User: The target is a DUF1643 domain-containing protein from Pseudomonadota, and the binder is a 67-residue minibinder. The structures and binding effects discussed here are all computed; none has been measured.
Target sequence: MSGGATAAELLQHFAVHGRFYEAQLDGRPWRLRSRLEIFDRSLDPAACVGGVPDLVVVMMNPGASRPLGVLDDAGWGPALPDRTQYQLMKLALAARRHGWALRHIRVLNLSDLRTPKSADLFAALHELADDRHSIFCTRRAGELAHALGPSTVPVLRAWGLAPALSMLAQLALKATESRQVLGLTDNGISYRHPLPQRADLQRVWLDSMERQVCAMGPVGAAGNQAAAAAPRNAGILAGSPRRGARVAKGGRL
Starting binder: MSSSESSEERLRRAKENLKEVFEEFEEEREEAEKSGDGEDSKEEIEMLEDELAGNILAVLREFNANN

The predicted pose of the binder on its target:
């Protein structure tokens, strides 16, 4: 059935917390979001923030989601979901139908910049010399490693098709090359966003991801079922994906 | 450790969040009406109404959640 769960029904199952901060980049103030956690309400929010997600999603930059309440000293707090996050919640429910207890999604972006429009992001990427807005920059490598977790955590690549993103996309491709990858792509470099403009393309994206999830089988506890048939230690020597996460904090406000 | 936010501050924040949620909905509905063509516009508006209901519940849940 194409209707799926309503937003209210999704919020019975899932909560959203985000880490928000501000920084001066090239002498200009920016609002930023370094991470967002979508998780089953049965889970403890603090354990999700510090723990290992079932899936990491890498998108372009933060959308409309914003804080609902007072942020803690680290910049964490409950956040208002946006349309893209509801789409990811629908994917989580679809994964459960195929035996994947997907309870915790971590969202990262190519850039932390909270801009109102994509054009503003692209202008900022052209103009900024300071690259610390991206978790994929060299100075944030420890934070990235912690956020991605062990190589067994799969990655959904979904940063969009814009050519202006190509440098950051290449960094994200490199950072995630050893992992199980989900995503919709024609060229292996740009990956479609979960929420394209047209509603029919939104359904296509969700259906495609559900098919990829079905082909993977139950992933959560054992990581990848196909990978579990081979020795994981041989994969470690060859760089096999592993599950796990730690969070390194950069640029705290 | 919980915030020392007063009851009055919590209510003000909730009211402000609801105002923003409705303003964002109205803006997106107007955009969908201008750019849509019948069936696509109707489907988009239905999605926006669904999200509005969810967002109102999210604000109310936050208002109640801090003990």
């Amino acid at each position: 059935m194409s209707g799926g769960a309503t937003a209210a029904e999704l919020l019975q199952h899932f909560a959203v917390h985000g880490r928000f901060y501000e920084a001066q980049l090239d002498g200009r103030p920016w609002r930023l979001r370094s991470r967002l956690e979508i998780f089953d309400r049965s889970l403890d929010p603090a354990a999700c923030v510090g723990g290992v997600p079932d899936l990491v999603v890498v998108m372009m930059n933060p959308g409309a989601s914003r804080p609902l309440g007072v942020l803690d000293d680290a910049g964490w707090g409950p956040a208002l979901p946006d349309r893209t996050q509801y789409q990811l919640m629908k994917l989580a429910l679809a994964a459960r139908r195929h035996g994947w207890a997907l309870r915790h999604i971590r969202v990262l972006n190519l850039s932390d910049l909270r801009t109102p429009k994509s054009a503003d992001l692209f202008a900022a990427l052209h103009e900024l010399a300071d690259d610390r807005h991206s978790i994929f920059c060299t100075r944030r490598a420890g934070e990235l490693a912690h956020a991605l977790g062990p190589s067994t955590v799969p990655v959904l690549r979904a940063w969009g098709l814009a050519p202006a993103l190509s440098m950051l996309a290449q960094l994200a491709l490199k950072a995630t090359e050893s992992r199980q990858v989900l995503g919709l792509t024609d060229n292996g470099i740009s990956y479609r966003h979960p929420l394209p403009q047209r509603a029919d393309l939104q359904r296509v994206w969700l259906d495609s991801m559900e098919r990829q999830v079905c082909a993977m089988g139950p992933v959560g506890a054992a990581g990848n079922q196909a990978a579990a048939a081979a020795p994981r230690n041989a994969g470690i020597l060859a760089g096999s994906p592993r599950r796990g996460a730690r969070v390194a904090k950069g640029g705290r406000l | 450790m919980s915030s020392s936010e007063s009851s009055e501050e919590r209510l003000r924040r909730a009211k402000e969040n609801l105002k923003e949620v409705f303003e964002e909905f109205e803006e997106e509905r107007e955009e969908a009406e201008k750019s849509g063509d019948g069936e696509d516009s109707k489907e988009e508006i239905e999605m926006l109404e669904d999200e509005l209901a969810g967002n109102i519940l999210a604000v109310l849940r936050e208002f109640n959640a801090n003990n």
The first mutant is Asn17→Asp/Glu44→Gln/Glu51→Asp, with position 17 in helix 1 and the others in helix 2. What happens?

Expert: In the starting design, Asn17 hydrogen-bonds to the backbone of the target's Leu68 and rests against it. Glu44 and Glu51 both form salt bridges with target Arg83, and Glu51 also packs on Tyr86. The mutant is predicted to bind more tightly, so all three substitutions carry forward. Asp17 makes only light contact, and Asp51 keeps its salt bridge. Gln44 now hydrogen-bonds to Arg83 and to the backbone of Gln197, and packs on Ala199. Glutamine's neutral, polar side chain probably suits that mixed spot, though the three changes came together.

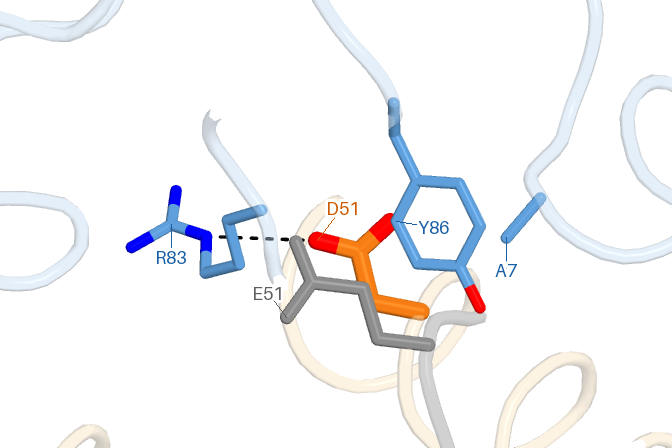
Glu51→Asp near target residues Ala7, Arg83 and Tyr86, with the old side chain in gray, the new one in orange and the target in blue. The close-ups each come from a single predicted structure, whose polar contacts are dashed; the text goes by what most predictions agree on, which may be fewer bonds.

User: On that new incumbent, try Glu28→Asp/Ser35→Arg in helix 1 and Glu43→Ser in helix 2.

Expert: Glu28 grazes target Arg83 and Ser35 grazes Gln197, while Glu43 packs on Ala199 and forms a salt bridge with Arg203. This mutant is predicted to bind more weakly, and the incumbent stays. Arg35 gains a hydrogen bond to Gln197, but Asp28 finds no lasting partner and Ser43 only brushes Ala199. Serine has no charge to offer Arg203, which may be the main loss.

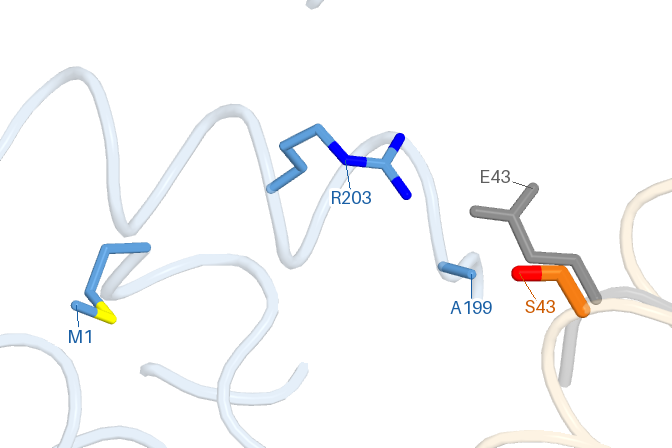
Glu43→Ser near target residues Met1, Ala199 and Arg203.

User: And Val21→Asp in helix 1 with Asn55→Phe/Ala58→Lys in helix 2?

Expert: Val21 lightly touches target Arg66 and Leu80. Asn55 packs on Leu80 and hydrogen-bonds to Tyr86, and Ala58 sits lightly among Leu11, Leu68 and Leu80. The mutant is predicted to bind far more weakly, so the incumbent is unchanged. The model finds no reliable placement for it, leaving no new contacts to read. One plausible problem is the charge that Asp21 and Lys58 bring close to nonpolar Leu80.

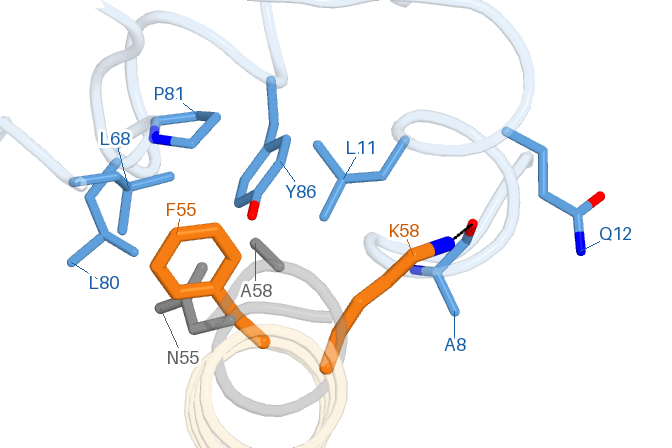
Asn55→Phe and Ala58→Lys near target residues Leu11, Leu68, Leu80 and Tyr86.

User: Next, Glu20→Phe in helix 1, Asp37→Glu in the loop and Asp50→Glu in helix 2.

Expert: Glu20 packs on target Arg66 and forms a salt bridge with it, Asp37 does the same kind of charge pairing with Arg198, and Asp50 lightly touches Thr6 and Ala7. The prediction is binding about as tight as before, so the incumbent stays. Phe20 packs on Arg66 and Leu80, Glu50 reaches Met1, and Glu37 loses its partner. Binder Glu24 also loses its salt bridge with Arg66. Phenylalanine's nonpolar contact may offset the lost charge pairs.

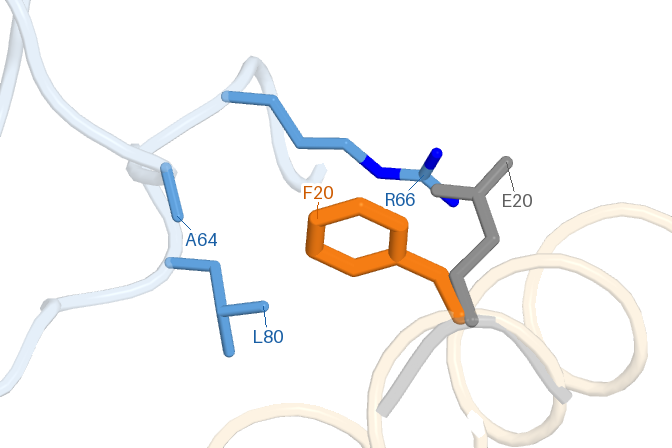
Glu20→Phe near target residues Ala64, Arg66 and Leu80.

User: What about Glu5→Phe near the start of the chain, Glu20→Asp in helix 1 and Gln44→Tyr in helix 2?

Expert: Glu5 barely meets target Val70, Glu20 pairs with Arg66, and Gln44 bonds to Arg83 and the Gln197 backbone while packing on Ala199. Predicted binding is far weaker, and the incumbent holds. Phe5 does pack on Val70, and Asp20 keeps its salt bridge. Tyr44, however, retains only the Arg83 bond, and binder Asp37 and Asp40 both lose Arg198. Tyrosine's larger ring may simply fit poorly at 44.

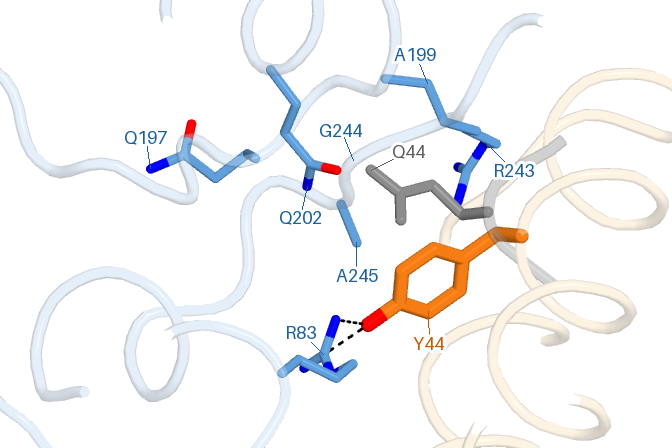
Gln44→Tyr near target residues Arg83, Gln197, Ala199 and Gln202.

User: Now Glu28→Arg in helix 1 with Asp40→Tyr/Arg61→Ser in helix 2.

Expert: Glu28 grazes target Arg83. Asp40 packs on Arg198 and hydrogen-bonds to the backbone of Ala199, despite lying near the like-charged Asp200. Arg61 bonds to the backbone of Leu11 and packs on Arg41, also a like charge. Once more the mutant is predicted to bind far more weakly, and nothing carries forward. Arg28 and Ser61 make no lasting contact, and Tyr40 only skims Arg198. Losing Asp40's bond to Ala199 is a likely contributor.

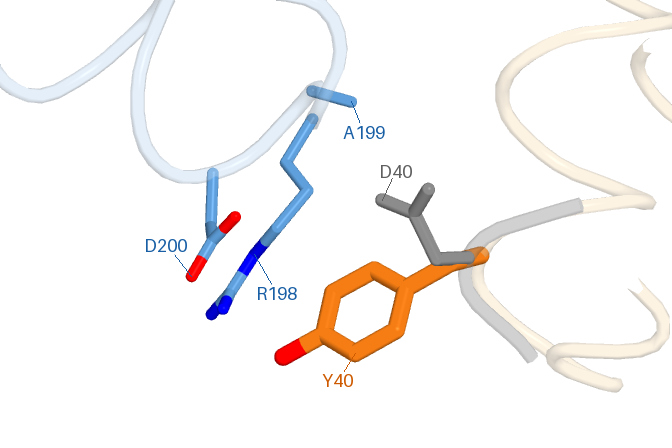
Asp40→Tyr near target residues Arg198, Ala199 and Asp200.

User: Does Val21→Tyr/Gln44→Ile/Arg61→Glu do any better against the incumbent?

Expert: The residues replaced are Val21, lightly touching target Arg66 and Leu80; Gln44, with its bonds to Arg83 and Gln197; and Arg61, bonded to the Leu11 backbone. The mutant is predicted to bind more weakly, so the incumbent remains. Tyr21 packs on Leu80 and hydrogen-bonds to the backbone of Pro81, and Glu61 forms a salt bridge with Arg41. Ile44 packs on Arg198 and Ala199, but its nonpolar side chain cannot replace glutamine's hydrogen bonds, which may outweigh the gains.

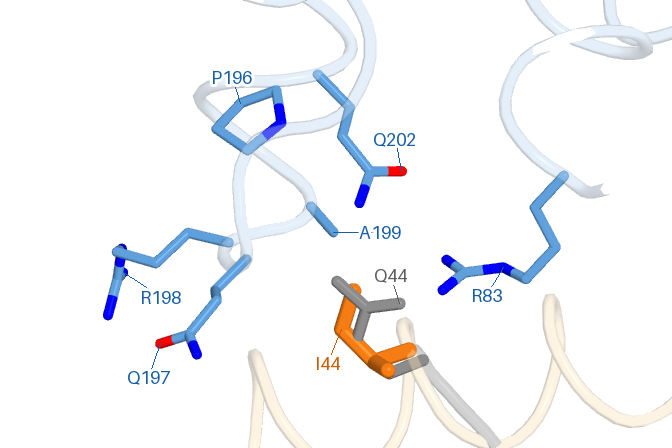
Gln44→Ile near target residues Arg83, Gln197, Arg198 and Ala199.

User: Then Glu31→Asn in helix 1 and Met47→Ile/Asp50→Ile in helix 2.

Expert: All three start with light contacts: Glu31 with target Gln197, Met47 with Ala199 and Gln202, and Asp50 with Thr6 and Ala7. Even so, the mutant is predicted to bind far more weakly, and the incumbent stays. No dependable pose emerges, so the contacts cannot explain the drop. Swapping charged Asp50 for a nonpolar residue is one suspect, but the set doesn't isolate it.

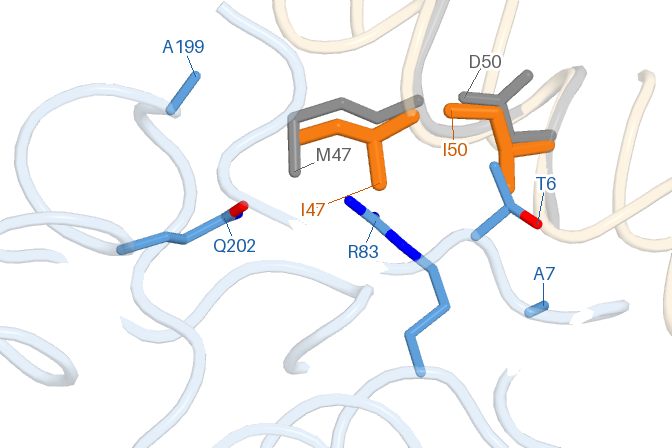
Met47→Ile and Asp50→Ile, laid onto the earlier design's pose, near target residues Thr6, Ala7, Ala199 and Gln202.

User: Consider Asp17→Leu in helix 1 with Asp51→Glu/Glu62→Phe in helix 2.

Expert: Asp17 lightly touches target Arg66 and Leu68, Asp51 pairs with Arg83 and packs on Tyr86, and Glu62 lies against Leu68, Gly69 and Pro78. This mutant is predicted to bind more tightly and becomes the incumbent, with all three substitutions kept. Leu17 packs properly on Arg66 and Leu68, Glu51 packs on Arg83 as well as Tyr86 while keeping its salt bridge, and Phe62 holds the same three neighbours. Nonpolar side chains probably suit Leu68 and Pro78 better than acids do, although no single change is isolated.

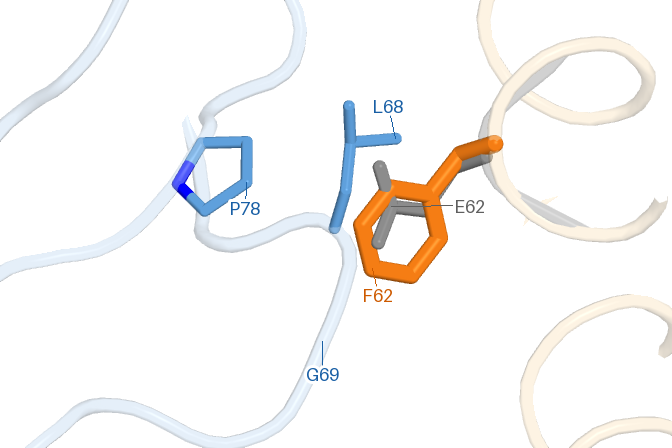
Glu62→Phe near target residues Leu68, Gly69 and Pro78.

User: From there, Glu20→Asp in helix 1 with Met47→Arg/Ala58→Gly in helix 2?

Expert: Glu20 has its salt bridge with target Arg66, Met47 grazes Arg83, Ala199 and Gln202, and Ala58 lightly touches Leu11, Leu68 and Leu80. Predicted binding is about the same, and the incumbent is kept. Asp20 preserves the salt bridge, Arg47 gains a hydrogen bond to Gln202, and Gly58 keeps the same light contacts. Binder Leu57 loses its packing on Ala8, so small gains and losses may cancel.

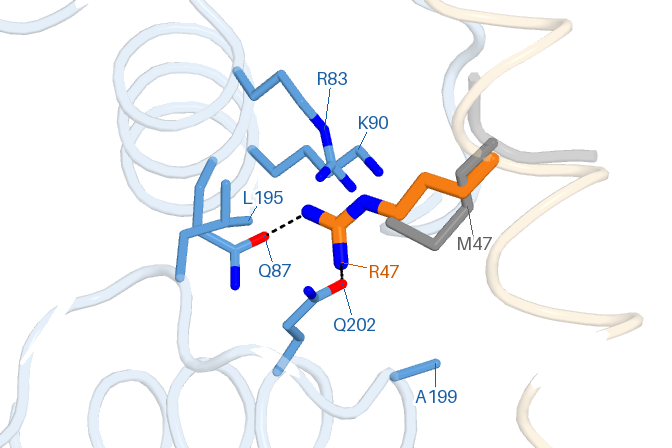
Met47→Arg near target residues Arg83, Ala199 and Gln202.

User: Glu20→Asn in helix 1, together with Asp40→His/Leu48→Lys in helix 2?

Expert: Here Glu20 pairs with target Arg66, Asp40 packs on Arg198 and bonds to the Ala199 backbone, and Leu48 packs on Arg83. The mutant is predicted to bind far more weakly, leaving the incumbent in place. Asn20 still packs on Arg66 but has no charge to pair with it, and His40 keeps Arg198 but not the Ala199 bond. Lys48 puts a positive charge close to Arg83, where repulsion is a reasonable suspicion.

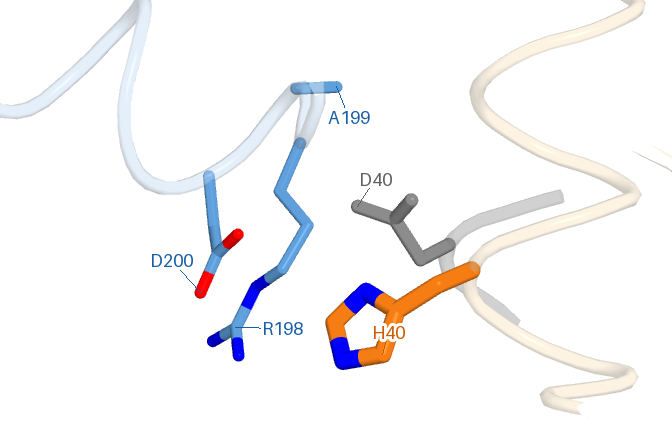
Asp40→His near target residues Arg198, Ala199 and Asp200.

User: Suppose helix 2 takes Asp40→Trp/Leu48→Glu/Arg61→Glu instead.

Expert: The starting contacts are Asp40's with target Arg198 and Ala199, Leu48's with Arg83, and Arg61's with Leu11 and Arg41. Far weaker binding is predicted, so the incumbent stands. Glu48 and Glu61 do gain salt bridges, with Arg83 and Arg41. Yet Trp40 merely grazes Gln197, and binder Glu28, Asp37 and Gln44 lose their bonds to target arginines. The new charge pairs apparently don't compensate.

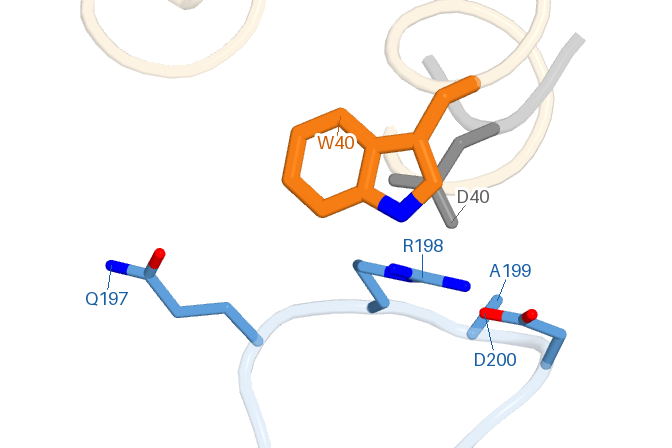
Asp40→Trp near target residues Gln197, Arg198, Ala199 and Asp200.

User: Leu17→Met in helix 1 and Asn55→Tyr/Ala58→Val in helix 2?

Expert: Leu17 packs on target Arg66 and Leu68, Asn55 packs on Leu80 and bonds to Tyr86, and Ala58 touches its leucine neighbours lightly. The mutant is predicted to bind far more weakly; the incumbent stays. That is surprising from the contacts alone. Met17 keeps Leu68 only, but Tyr55 packs on Leu80, Asp82 and Tyr86 and hydrogen-bonds to the Arg83 backbone, while Val58 packs on Leu11, Leu68, Leu80 and Pro81. Added bulk at 55 and 58 may strain a close fit.

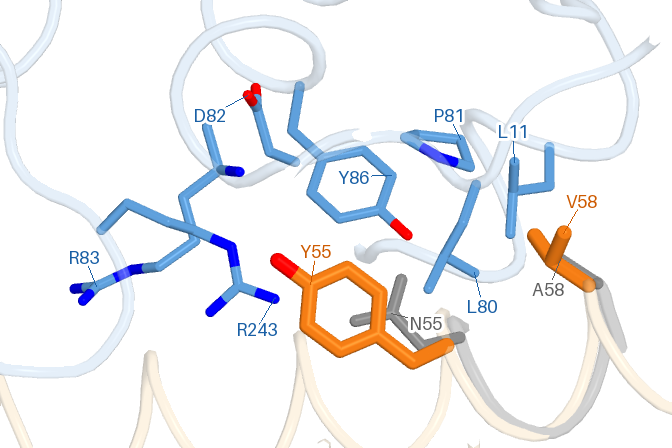
Asn55→Tyr and Ala58→Val near target residues Leu11, Leu80, Pro81 and Tyr86.

User: A gentler-looking set: Glu5→Arg near the start, with Asp40→Glu/Leu57→Val in helix 2.

Expert: Glu5 grazes target Val70, Asp40 holds Arg198 and the Ala199 backbone, and Leu57 packs on Ala8. The mutant is predicted to bind more weakly, and the incumbent is retained. Arg5 touches nothing steadily, and Val57 packs on Leu11 instead of Ala8. Glu40 still packs on Arg198 but loses the Ala199 bond, so aspartate's shorter side chain may matter there, not just its charge.

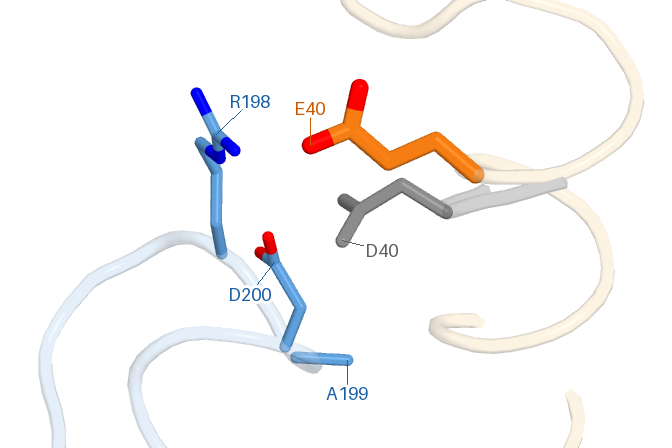
Asp40→Glu near target residues Arg198, Ala199 and Asp200.

User: Leu17→Pro/Glu24→Ala in helix 1 and Phe62→Val in helix 2?

Expert: Leu17 packs on target Arg66 and Leu68, Glu24 forms a salt bridge with Arg66, and Phe62 covers Leu68, Gly69 and Pro78. This mutant is predicted to bind more weakly and is not adopted. Pro17 only skims Leu68, Ala24 has no steady contact, and the smaller Val62 no longer packs on Gly69. Reduced nonpolar contact at 17 and 62 is a likely part of the loss, alongside the missing charge at 24.

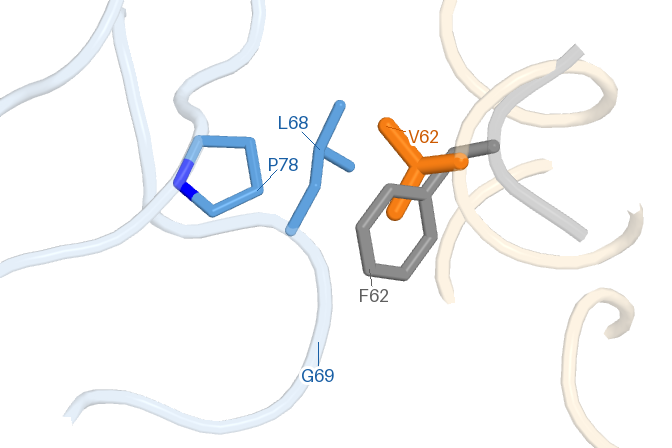
Phe62→Val near target residues Leu68, Gly69 and Pro78.

User: Try Ser2→Gly in the N-terminal loop with Gly54→Leu/Phe62→Lys in helix 2.

Expert: Ser2 has no steady contact, Gly54 lies lightly against target Ala7, Ala8, Leu11 and Tyr86, and Phe62 packs on Leu68, Gly69 and Pro78. Predicted binding falls far below the incumbent's, which remains. Gly2 is still without contact. Leu54 packs on Ala7 and Leu11, but binder Asp50 loses Thr6 and Ala7, and Lys62 keeps only Leu68. A charged lysine probably suits that nonpolar patch less well than phenylalanine.

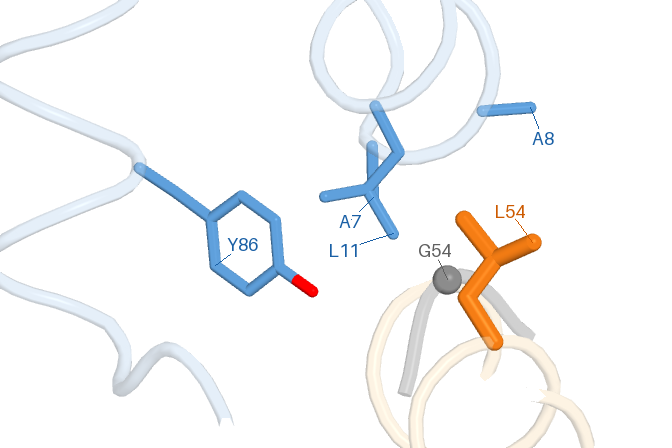
Gly54→Leu near target residues Ala7, Ala8, Leu11 and Tyr86.

User: And Leu48→Val/Asn55→Lys/Ala58→Gln, all in helix 2?

Expert: Leu48 packs on target Arg83, Asn55 on Leu80 with a bond to Tyr86, and Ala58 only brushes Leu11, Leu68 and Leu80. The mutant is predicted to bind far more weakly, and the incumbent stays. Val48 hardly reaches Arg83, Lys55 keeps Leu80 but loses the Tyr86 bond, and Gln58 packs on Leu11, Leu68, Leu80 and Pro81. As with Tyr55 and Val58, larger side chains bring contact without a predicted benefit, perhaps through crowding.

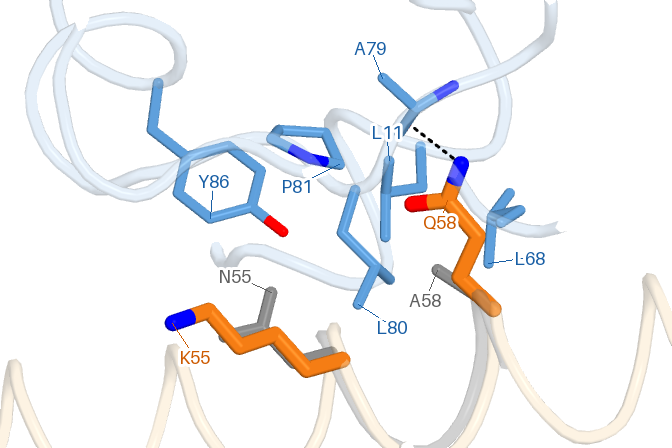
Asn55→Lys and Ala58→Gln near target residues Leu11, Leu68, Leu80 and Tyr86.

User: Finally, Ser2→Leu in the loop with Asp50→Ser/Gly54→Lys in helix 2.

Expert: Ser2 touches nothing steadily, Asp50 packs on target Thr6 and hydrogen-bonds to the Ala7 backbone, and Gly54 makes light contacts nearby. The mutant is predicted to bind far more weakly, so the incumbent is kept. With no trustworthy pose, its contacts cannot be read. A large, charged lysine in place of glycine is a plausible cause, but not an isolated one.

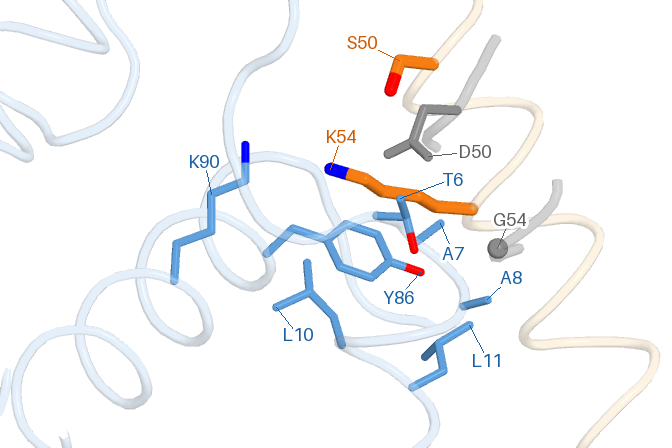
Asp50→Ser and Gly54→Lys near target residues Thr6, Ala7, Leu11 and Tyr86.

User: Which design is best overall, and what does this target want from a binder?

Expert: The best is the incumbent set by Asp17→Leu/Asp51→Glu/Glu62→Phe, predicted to bind more tightly than the start. It differs from the start by Leu17, Gln44 and Phe62, since position 51 has returned to glutamate.
Final binder: MSSSESSEERLRRAKELLKEVFEEFEEEREEAEKSGDGEDSKEQIEMLEDELAGNILAVLRFFNANN

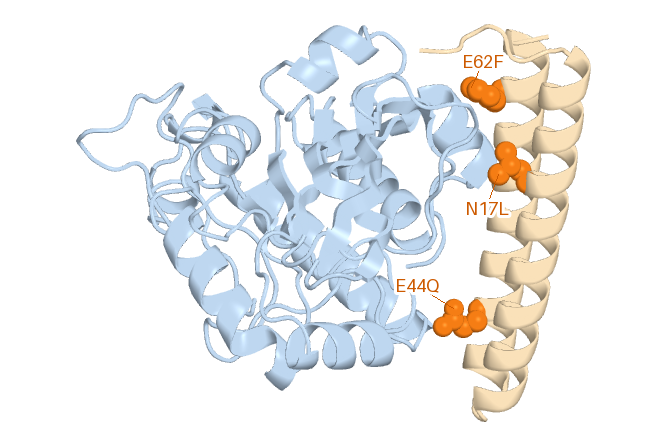
The whole final complex, with the target in pale blue, the binder in pale orange and the side chains that differ from the start as orange spheres.

The predictions favor acids facing the target's arginines: Glu20 and Glu24 at Arg66, Glu28 and Glu51 at Arg83, Asp37 at Arg198 and Glu43 at Arg203. Not every pair seems essential, as the mutant with Phe20 and Glu37 held level. They also favor nonpolar side chains at 17 and 62, against Leu68 and Pro78, and leucine at 48, beside Arg83.

Polar residues matter where they bond precisely: Gln44 to Arg83 and Gln197, Asn55 to Tyr86, and Asp40 to the Ala199 backbone. All four replacements tried at 40 lost that last bond, in mutants predicted to be weaker. Arg61 is best left reaching Leu11, since neither serine nor glutamate there came with a gain.

What to avoid is bulk at 54 and 58, where glycine and alanine sit close to the target; only glycine at 58 was tolerated. Positions 55 and 58 always changed together when binding was predicted to collapse, so their shares of the blame remain unknown. Because every mutant combined three substitutions, these lessons are leanings, not proofs.